Changes to a minibinder against an Integrator complex subunit 8-like protein

The target was the Integrator complex subunit 8-like protein from Ixodidae.

Target sequence: MAELCCTLLLNLSEWDIFSEIENKQRASVGVFELSKALAAVCKDVSMNKLTRSIAQELWDLLLSMLVTPGTPQNKKASIMAGKDGGQRDATATPTLSRHTFHSFLQQLKDNMALTILLSCLAKMYNILRDDSGSEVCLEYPQLWPAAISSPSNYCRATAMDVFHATLQHCLATNNSHAGWVKVLADFCYAQGHHSAALKHYLAALLMSTDYFTQPPPRSLADDLMYKKMSHCCSKLQCHTQAALFCQLMEEPDYNAAFKALNERQCQDSCDSLYEHVFDITLLEFLVNLHTRRGELESRQKALQCIGLLELNASNNEEIQREAANVRRGDFLRVMARQYL

Starting binder sequence: SVEELEREFNQEFNEFRREIRRSWTSDDDFDVDALERKADRLKERFRRIMREYERRGGGFGDDEKEELREFMERMEKKFKNLRIMFEFMRKLD

Backbone model:
Amino acid sequence: MAELCCTLLLNLSEWDIFSEIENKQRASVGVFELSKALAAVCKDVSMNKLTRSIAQELWDLLLSMLVTPGTPQNKKASIMAGKDGGQRDATATPTLSRHTFHSFLQQLKDNMALTILLSCLAKMYNILRDDSGSEVCLEYPQLWPAAISSPSNYCRATAMDVFHATLQHCLATNNSHAGWVKVLADFCYAQGHHSAALKHYLAALLMSTDYFTQPPPRSLADDLMYKKMSHCCSKLQCHTQAALFCQLMEEPDYNAAFKALNERQCQDSCDSLYEHVFDITLLEFLVNLHTRRGELESRQKALQCIGLLELNASNNEEIQREAANVRRGDFLRVMARQYL
Amino acid sequence: SVEELEREFNQEFNEFRREIRRSWTSDDDFDVDALERKADRLKERFRRIMREYERRGGGFGDDEKEELREFMERMEKKFKNLRIMFEFMRKLD
């Protein structure tokens, strides 16, 4: 009964009521303590405040769920459970059970609450997994600590499981949230599921651009996202596609792109290459590459593409920007047709 | 104006890129080091022009100073990308 009231209040965005309710349960972490800590962070964020000390309370509660069984902290909580409380009933030792968390999660629907919860668990997953090349993205990263003390005390598999379950619940409440679809893509990427990751990245781009009729928001589609998509294409032996993603980046990685274009054993069609190349640096590399390989017909095609781009450069900057957005959209539509 | 200066730079830079393409396509024994030295000379010439332009316009507003800084960044990026290409082309043999 009381647990349903807590999640109902969160789903109504009633952040302030939790500060008015006195918490008399101090022996273990329950739904009320979790709801109060989550509501406090949601209130701060709703007022455009990112207060580390308030976020720390939520962090500590969720982190307690990840503690490997048999740690000294679990023994201390057991010893204190039978006392009258008093000055020694501090909650520093109690753990949040996975059962309590899952029961809480299943009733939670509020978008801000889910965003904060997912962000916290994503940060824990990233830290405990300790693989900087494949971290999942998260909102409000300033809320969370950069590290976990004694990370060997925490179960990495549990962190992954509760993060993934939370993400699945978020997507079940709103499967059209582009940010959460991108988190799913990052998770697939971290698991080495490159085809699934690429599909979900393209779905997030589709959602955020209204079917590629407008440029994607930079907060969603950053260079790291395009580098991960490029890497996915390389893992699928689609090296031409991998190179072409550098054209979407603000700071293109031309060394990686040139390596990909130089790859001789490629699964994707060379004939489709020039329809979607609009970066003059890539085209000039191709002219040199085709010259060295004696591929004179391909060289002529690259020179023709350069000529068209140089002609378009005489247009005013507004027309040039519009043309570039059309080319980016056309490329992304082709990628979406193949992988979605 | 800064816009005119950048237009002149882009015109000369594009002419240099055409020279690179001609060297690549018409001479099997091209000299990447010579092309890189030409790139360095072009870059230094425009750095001097920009320093002199900034000095002569000693009463520039914040907007014009920002425009000049943004142009310098775009110019440096173009030469950085050329250097990456030259480096890679040396490794392809």

All structures, and every change's effect on binding, were computed rather than measured.

1. When the starting binder received aspartate in place of Ser26, proline in place of Asp27 and alanine in place of Asn81, predicted binding improved greatly. The previously unengaged loop positions reached target Thr291, Pro27 packing against it and Asp26 grazing it, while Ala81 kept contact with target Tyr254. Binder Trp24 and Thr25 gained backbone hydrogen bonds, perhaps because proline ordered the neighbouring loop, although no change was isolated. This design became the parent.

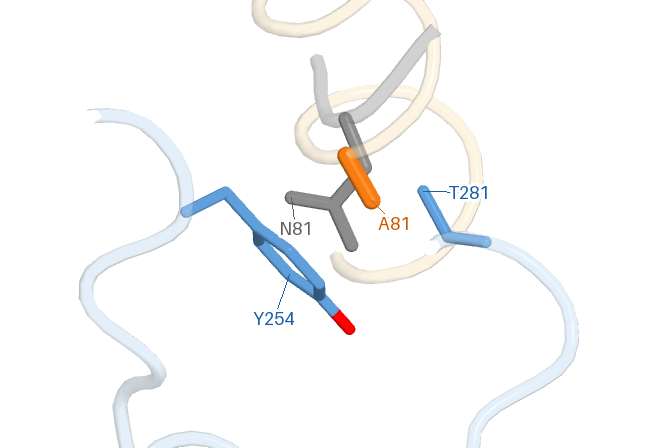
Alanine (orange) in place of Asn81 (gray), beside target Tyr254 and Thr281 (blue). In every panel, a dashed line is a polar contact in that particular model; the text counts only contacts that most of the models share.

2. The interface with tyrosine in place of Ala81, leucine in place of Ile84 and serine in place of Asp93 was predicted to be far less stable. No reliable pose emerged. Tyrosine may have crowded target Tyr254, which Ala81 and Ile84 had both touched, and serine could not reproduce the salt bridge to target Arg292.

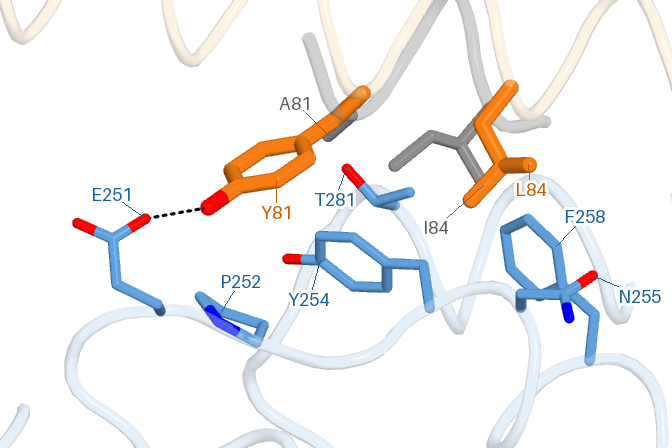
Leucine at 84 and tyrosine at 81, with target Tyr254, Asn255 and Phe258.

3. With glutamate in place of both Leu82 and Leu92, and glutamine in place of Met85, computed affinity fell sharply. The binder's placement became uncertain. Met85 had lain against target Phe258 and Phe285, an aromatic surface probably ill suited to a polar amide.

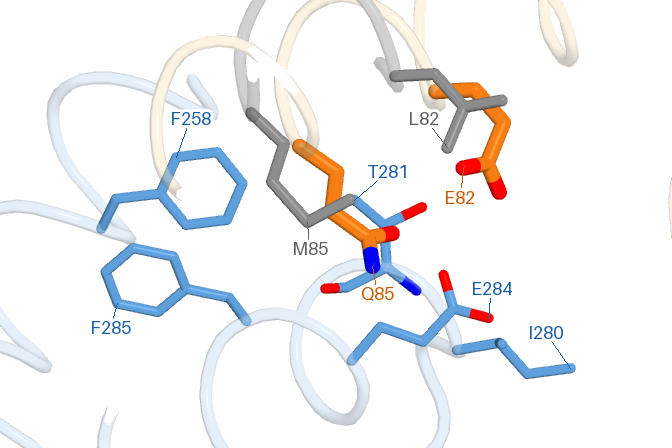
Glutamine at 85 and glutamate at 82, overlaid on the parent's pose near target Phe258, Glu284 and Phe285.

4. When glycine was introduced in place of Asp29, tyrosine in place of Phe88 and valine in place of Met89, predicted binding improved. Position 29 remained unengaged. Tyr88 preserved the ring's packing against target Phe258, Lys259 and Phe285. Val89 still met target Phe285 and Asn288, adding a backbone hydrogen bond to Arg292. Binder Trp24 gained a hydrogen bond to the backbone of target Glu284, although binder Thr25 lost its hydrogen bond and Pro27 its packing. The shorter valine may have let the helix settle closer. All three changes entered the new parent.

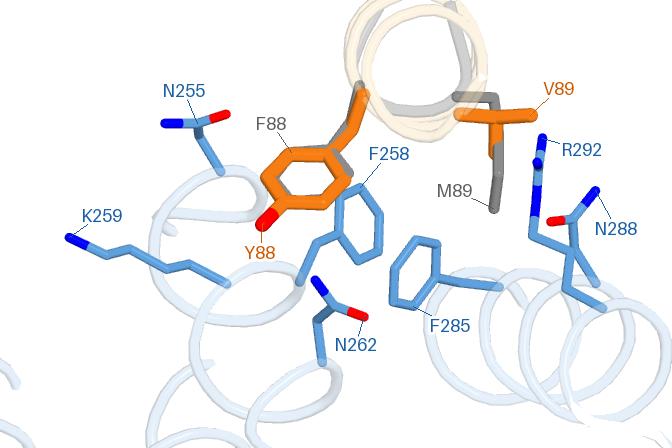
Tyrosine at 88 and valine at 89, with target Phe258, Phe285 and Arg292.

5. The modelled interface with methionine in place of Phe30, arginine in place of Val89 and valine in place of Asp93 was much less stable, with no dependable pose. All three parent residues had contacted target Arg292. Removing its acidic partner and adding a positive charge nearby plausibly caused repulsion.

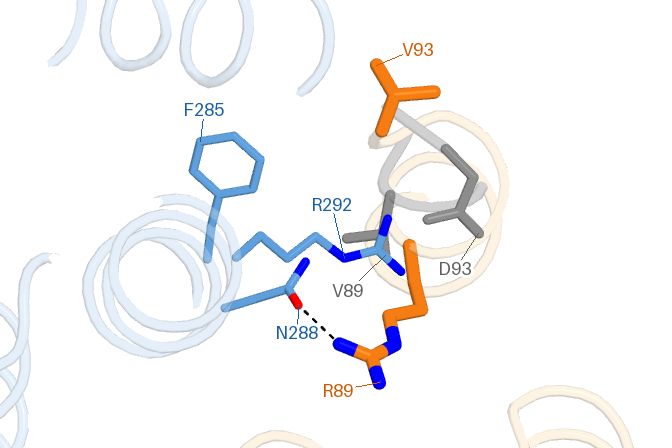
Arginine at 89 and valine at 93, with target Phe285, Asn288 and Arg292.

6. With phenylalanine in place of Trp24, proline in place of Ile84 and isoleucine in place of Val89, predicted affinity fell. Phe24, smaller and lacking the indole NH, lost the packing against target Val287 and the hydrogen bond to Glu284. Pro84 retained target Tyr254 but lost Asn255 and Phe258. Ile89 matched valine's contacts, making the other changes likelier causes.

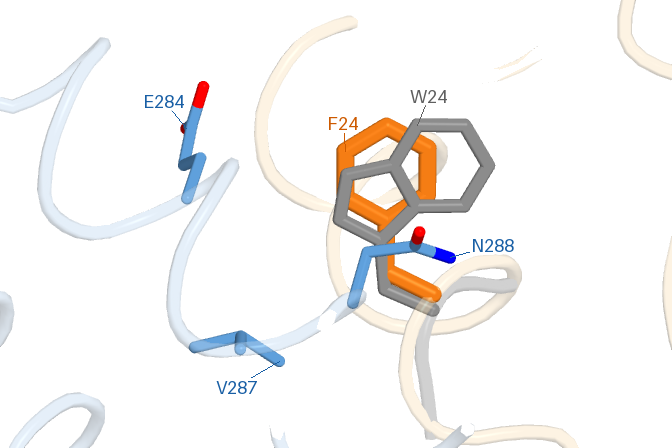
Phenylalanine in place of Trp24, with target Glu284, Val287 and Asn288.

7. When the parent received tyrosine in place of Arg17, glutamate in place of Arg21 and isoleucine in place of Ala81, predicted binding weakened greatly, leaving the pose unresolved. Both arginines had formed salt bridges with target Glu284, and Arg21 also with target Glu310. This acidic patch would probably repel glutamate.

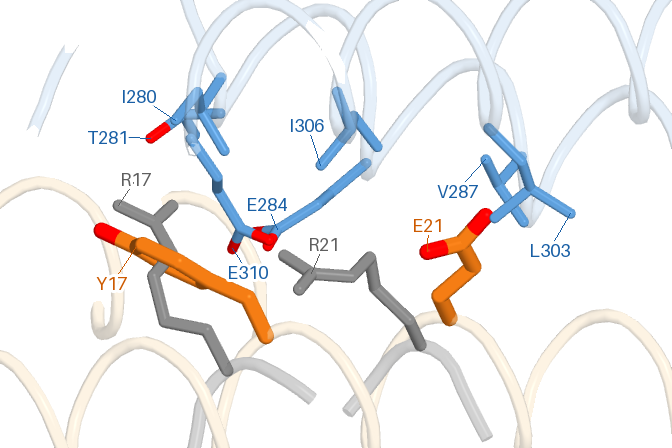
Glutamate at 21 and tyrosine at 17, overlaid on the parent's pose near target Glu284 and Glu310.

8. The interface with leucine in place of both Arg17 and Ala81, and histidine in place of Arg74, was computed to be far less stable. Leu17 could keep neither the hydrogen bond to target Thr281 nor the salt bridge to Glu284, and His74 lost the bridge to target Glu317. Leu81 still touched target Tyr254, but binder Ile84 lost its packing, suggesting that added bulk propped the helix away.

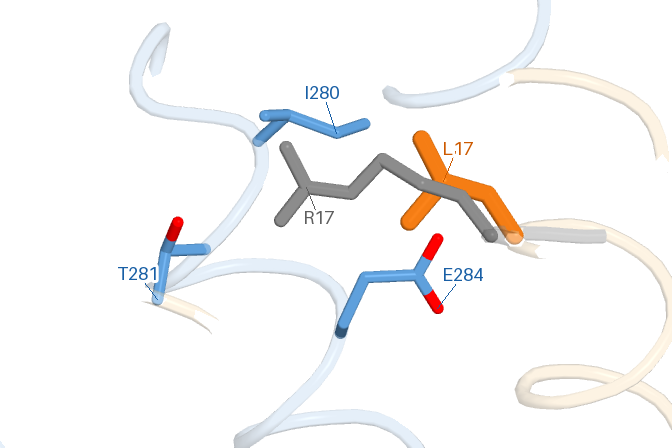
Leucine in place of Arg17, with target Ile280, Thr281 and Glu284.

9. With histidine in place of Thr25, isoleucine in place of Phe30 and arginine in place of Met85, modelled affinity dropped steeply. No convincing pose was found. Arginine may have buried a charge beside target Phe258 and Phe285, while isoleucine lacked the ring that had covered target Asn288, Thr291 and Arg292.

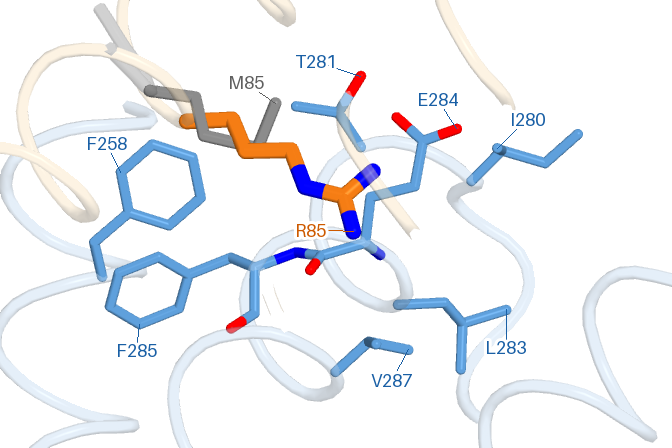
Arginine in place of Met85, overlaid on the parent's pose near target Phe258 and Phe285.

10. When tyrosine was put in place of Lys77, lysine in place of Tyr88 and glutamate in place of Val89, expected binding weakened greatly. The binder could not be placed reliably. Tyrosine removed the charge paired with target Glu251, and the charges at 88 and 89 probably suited target Phe285 poorly.

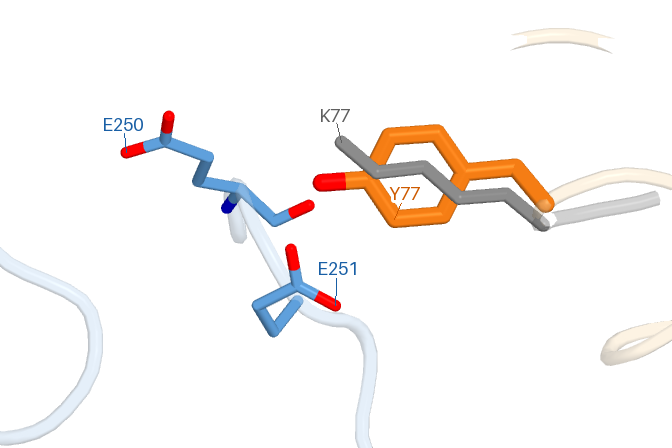
Tyrosine in place of Lys77, overlaid on the parent's pose near target Glu250 and Glu251.

11. The predicted interface with phenylalanine in place of both Arg21 and Leu82, and tyrosine in place of Phe30, was much less stable. Phe21 still lay against target Glu284 and Ile306 but formed no salt bridges, suggesting that packing alone was insufficient there. Neither Tyr30 nor Phe82 held a lasting contact, and binder Met85 and Val89 separated from target Phe285.

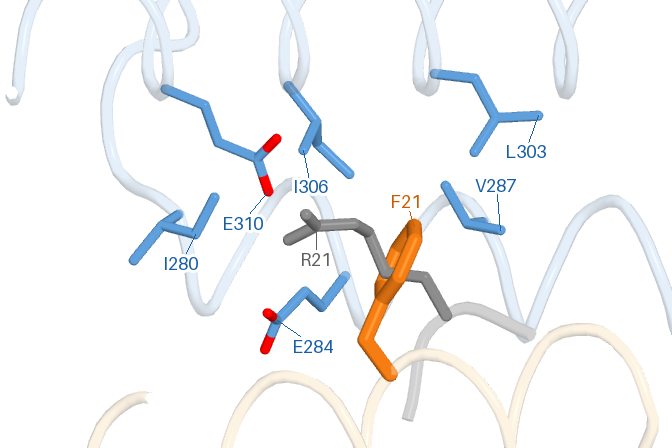
Phenylalanine in place of Arg21, with target Glu284, Ile306 and Glu310.

12. With aspartate in place of Glu6, proline in place of Ala81 and glutamate in place of Asp93, predicted affinity held about steady. Pro81 kept alanine's contacts with target Tyr254 and Thr281, and Glu93 preserved the bridge to target Arg292. Asp6 avoided the like charge of target Glu317, and binder Thr25 and Pro27 regained interactions, but losing the bridge from binder Lys77 may have offset this. The parent was retained.

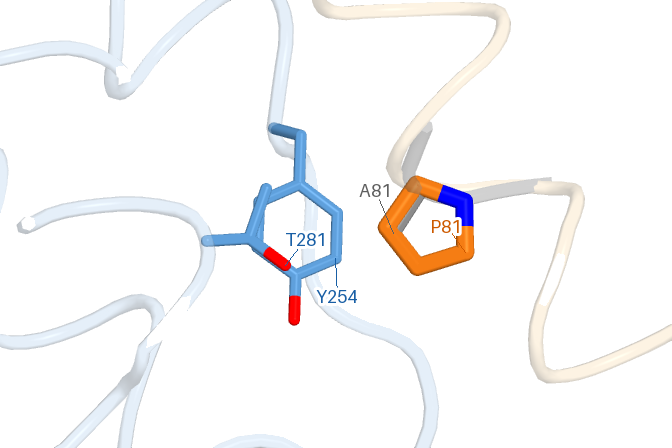
Proline in place of Ala81, with target Tyr254 and Thr281.

13. The interface with tryptophan in place of Arg74, lysine in place of Tyr88 and tyrosine in place of Val89 was predicted to be far less stable, and its geometry was uncertain. Target Glu317 was left without its positive partner and Phe258 without its neighbouring binder ring. Tyrosine may also have been too bulky at 89.

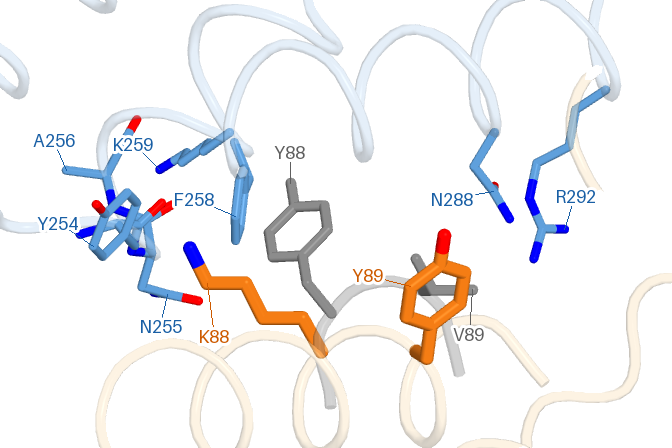
Lysine at 88 and tyrosine at 89, overlaid on the parent's pose near target Phe258, Lys259 and Asn288.

14. With histidine in place of both Arg21 and Leu92, and glutamine in place of Val89, computed affinity fell sharply, and no trustworthy pose remained. Mostly neutral histidine probably could not sustain arginine's salt bridges, while the other changes made the surface facing target Phe285 more polar.

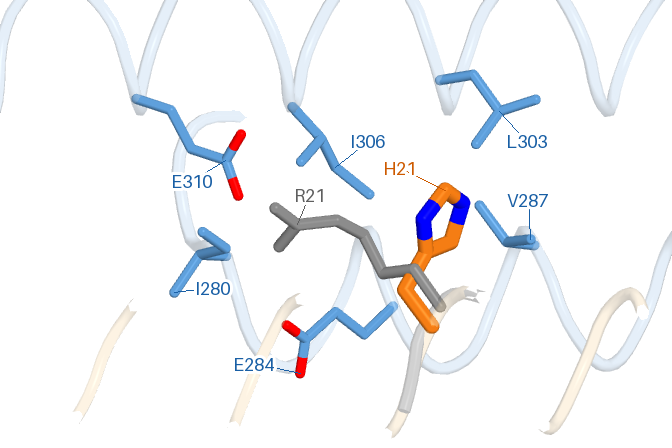
Histidine in place of Arg21, with target Glu284, Ile306 and Glu310.

The best design came from step 4, carried Asp26, Pro27, Gly29, Ala81, Tyr88 and Val89, and was predicted to bind far better than the start.

Final sequence: SVEELEREFNQEFNEFRREIRRSWTDPDGFDVDALERKADRLKERFRRIMREYERRGGGFGDDEKEELREFMERMEKKFKALRIMFEYVRKLD

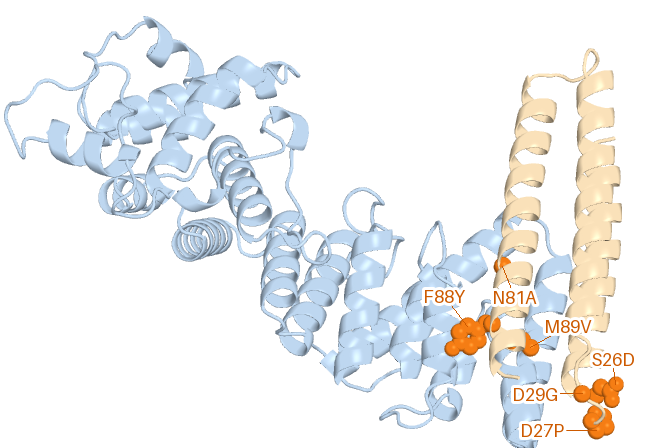
The final complex, with the target pale blue, the binder pale orange and side chains differing from the start as orange spheres.

Because changes came in groups, preferences at single positions remained inferences. The predictions favored a largely hydrophobic binder face over target Tyr254, Phe258 and Phe285: a compact residue at 81, Ile84, Met85, an aromatic ring at 88, a modest nonpolar side chain at 89, and Leu92. Alongside, they favored binder Trp24 and Phe30 around target Asn288, arginines at 17 and 21 facing the patch of target Glu284 and Glu310, and an acid at 93 for target Arg292. Designs fared worse when they included bulk at 81, put polar or charged side chains into the hydrophobic face, or gave up those arginines, Trp24 or Phe30.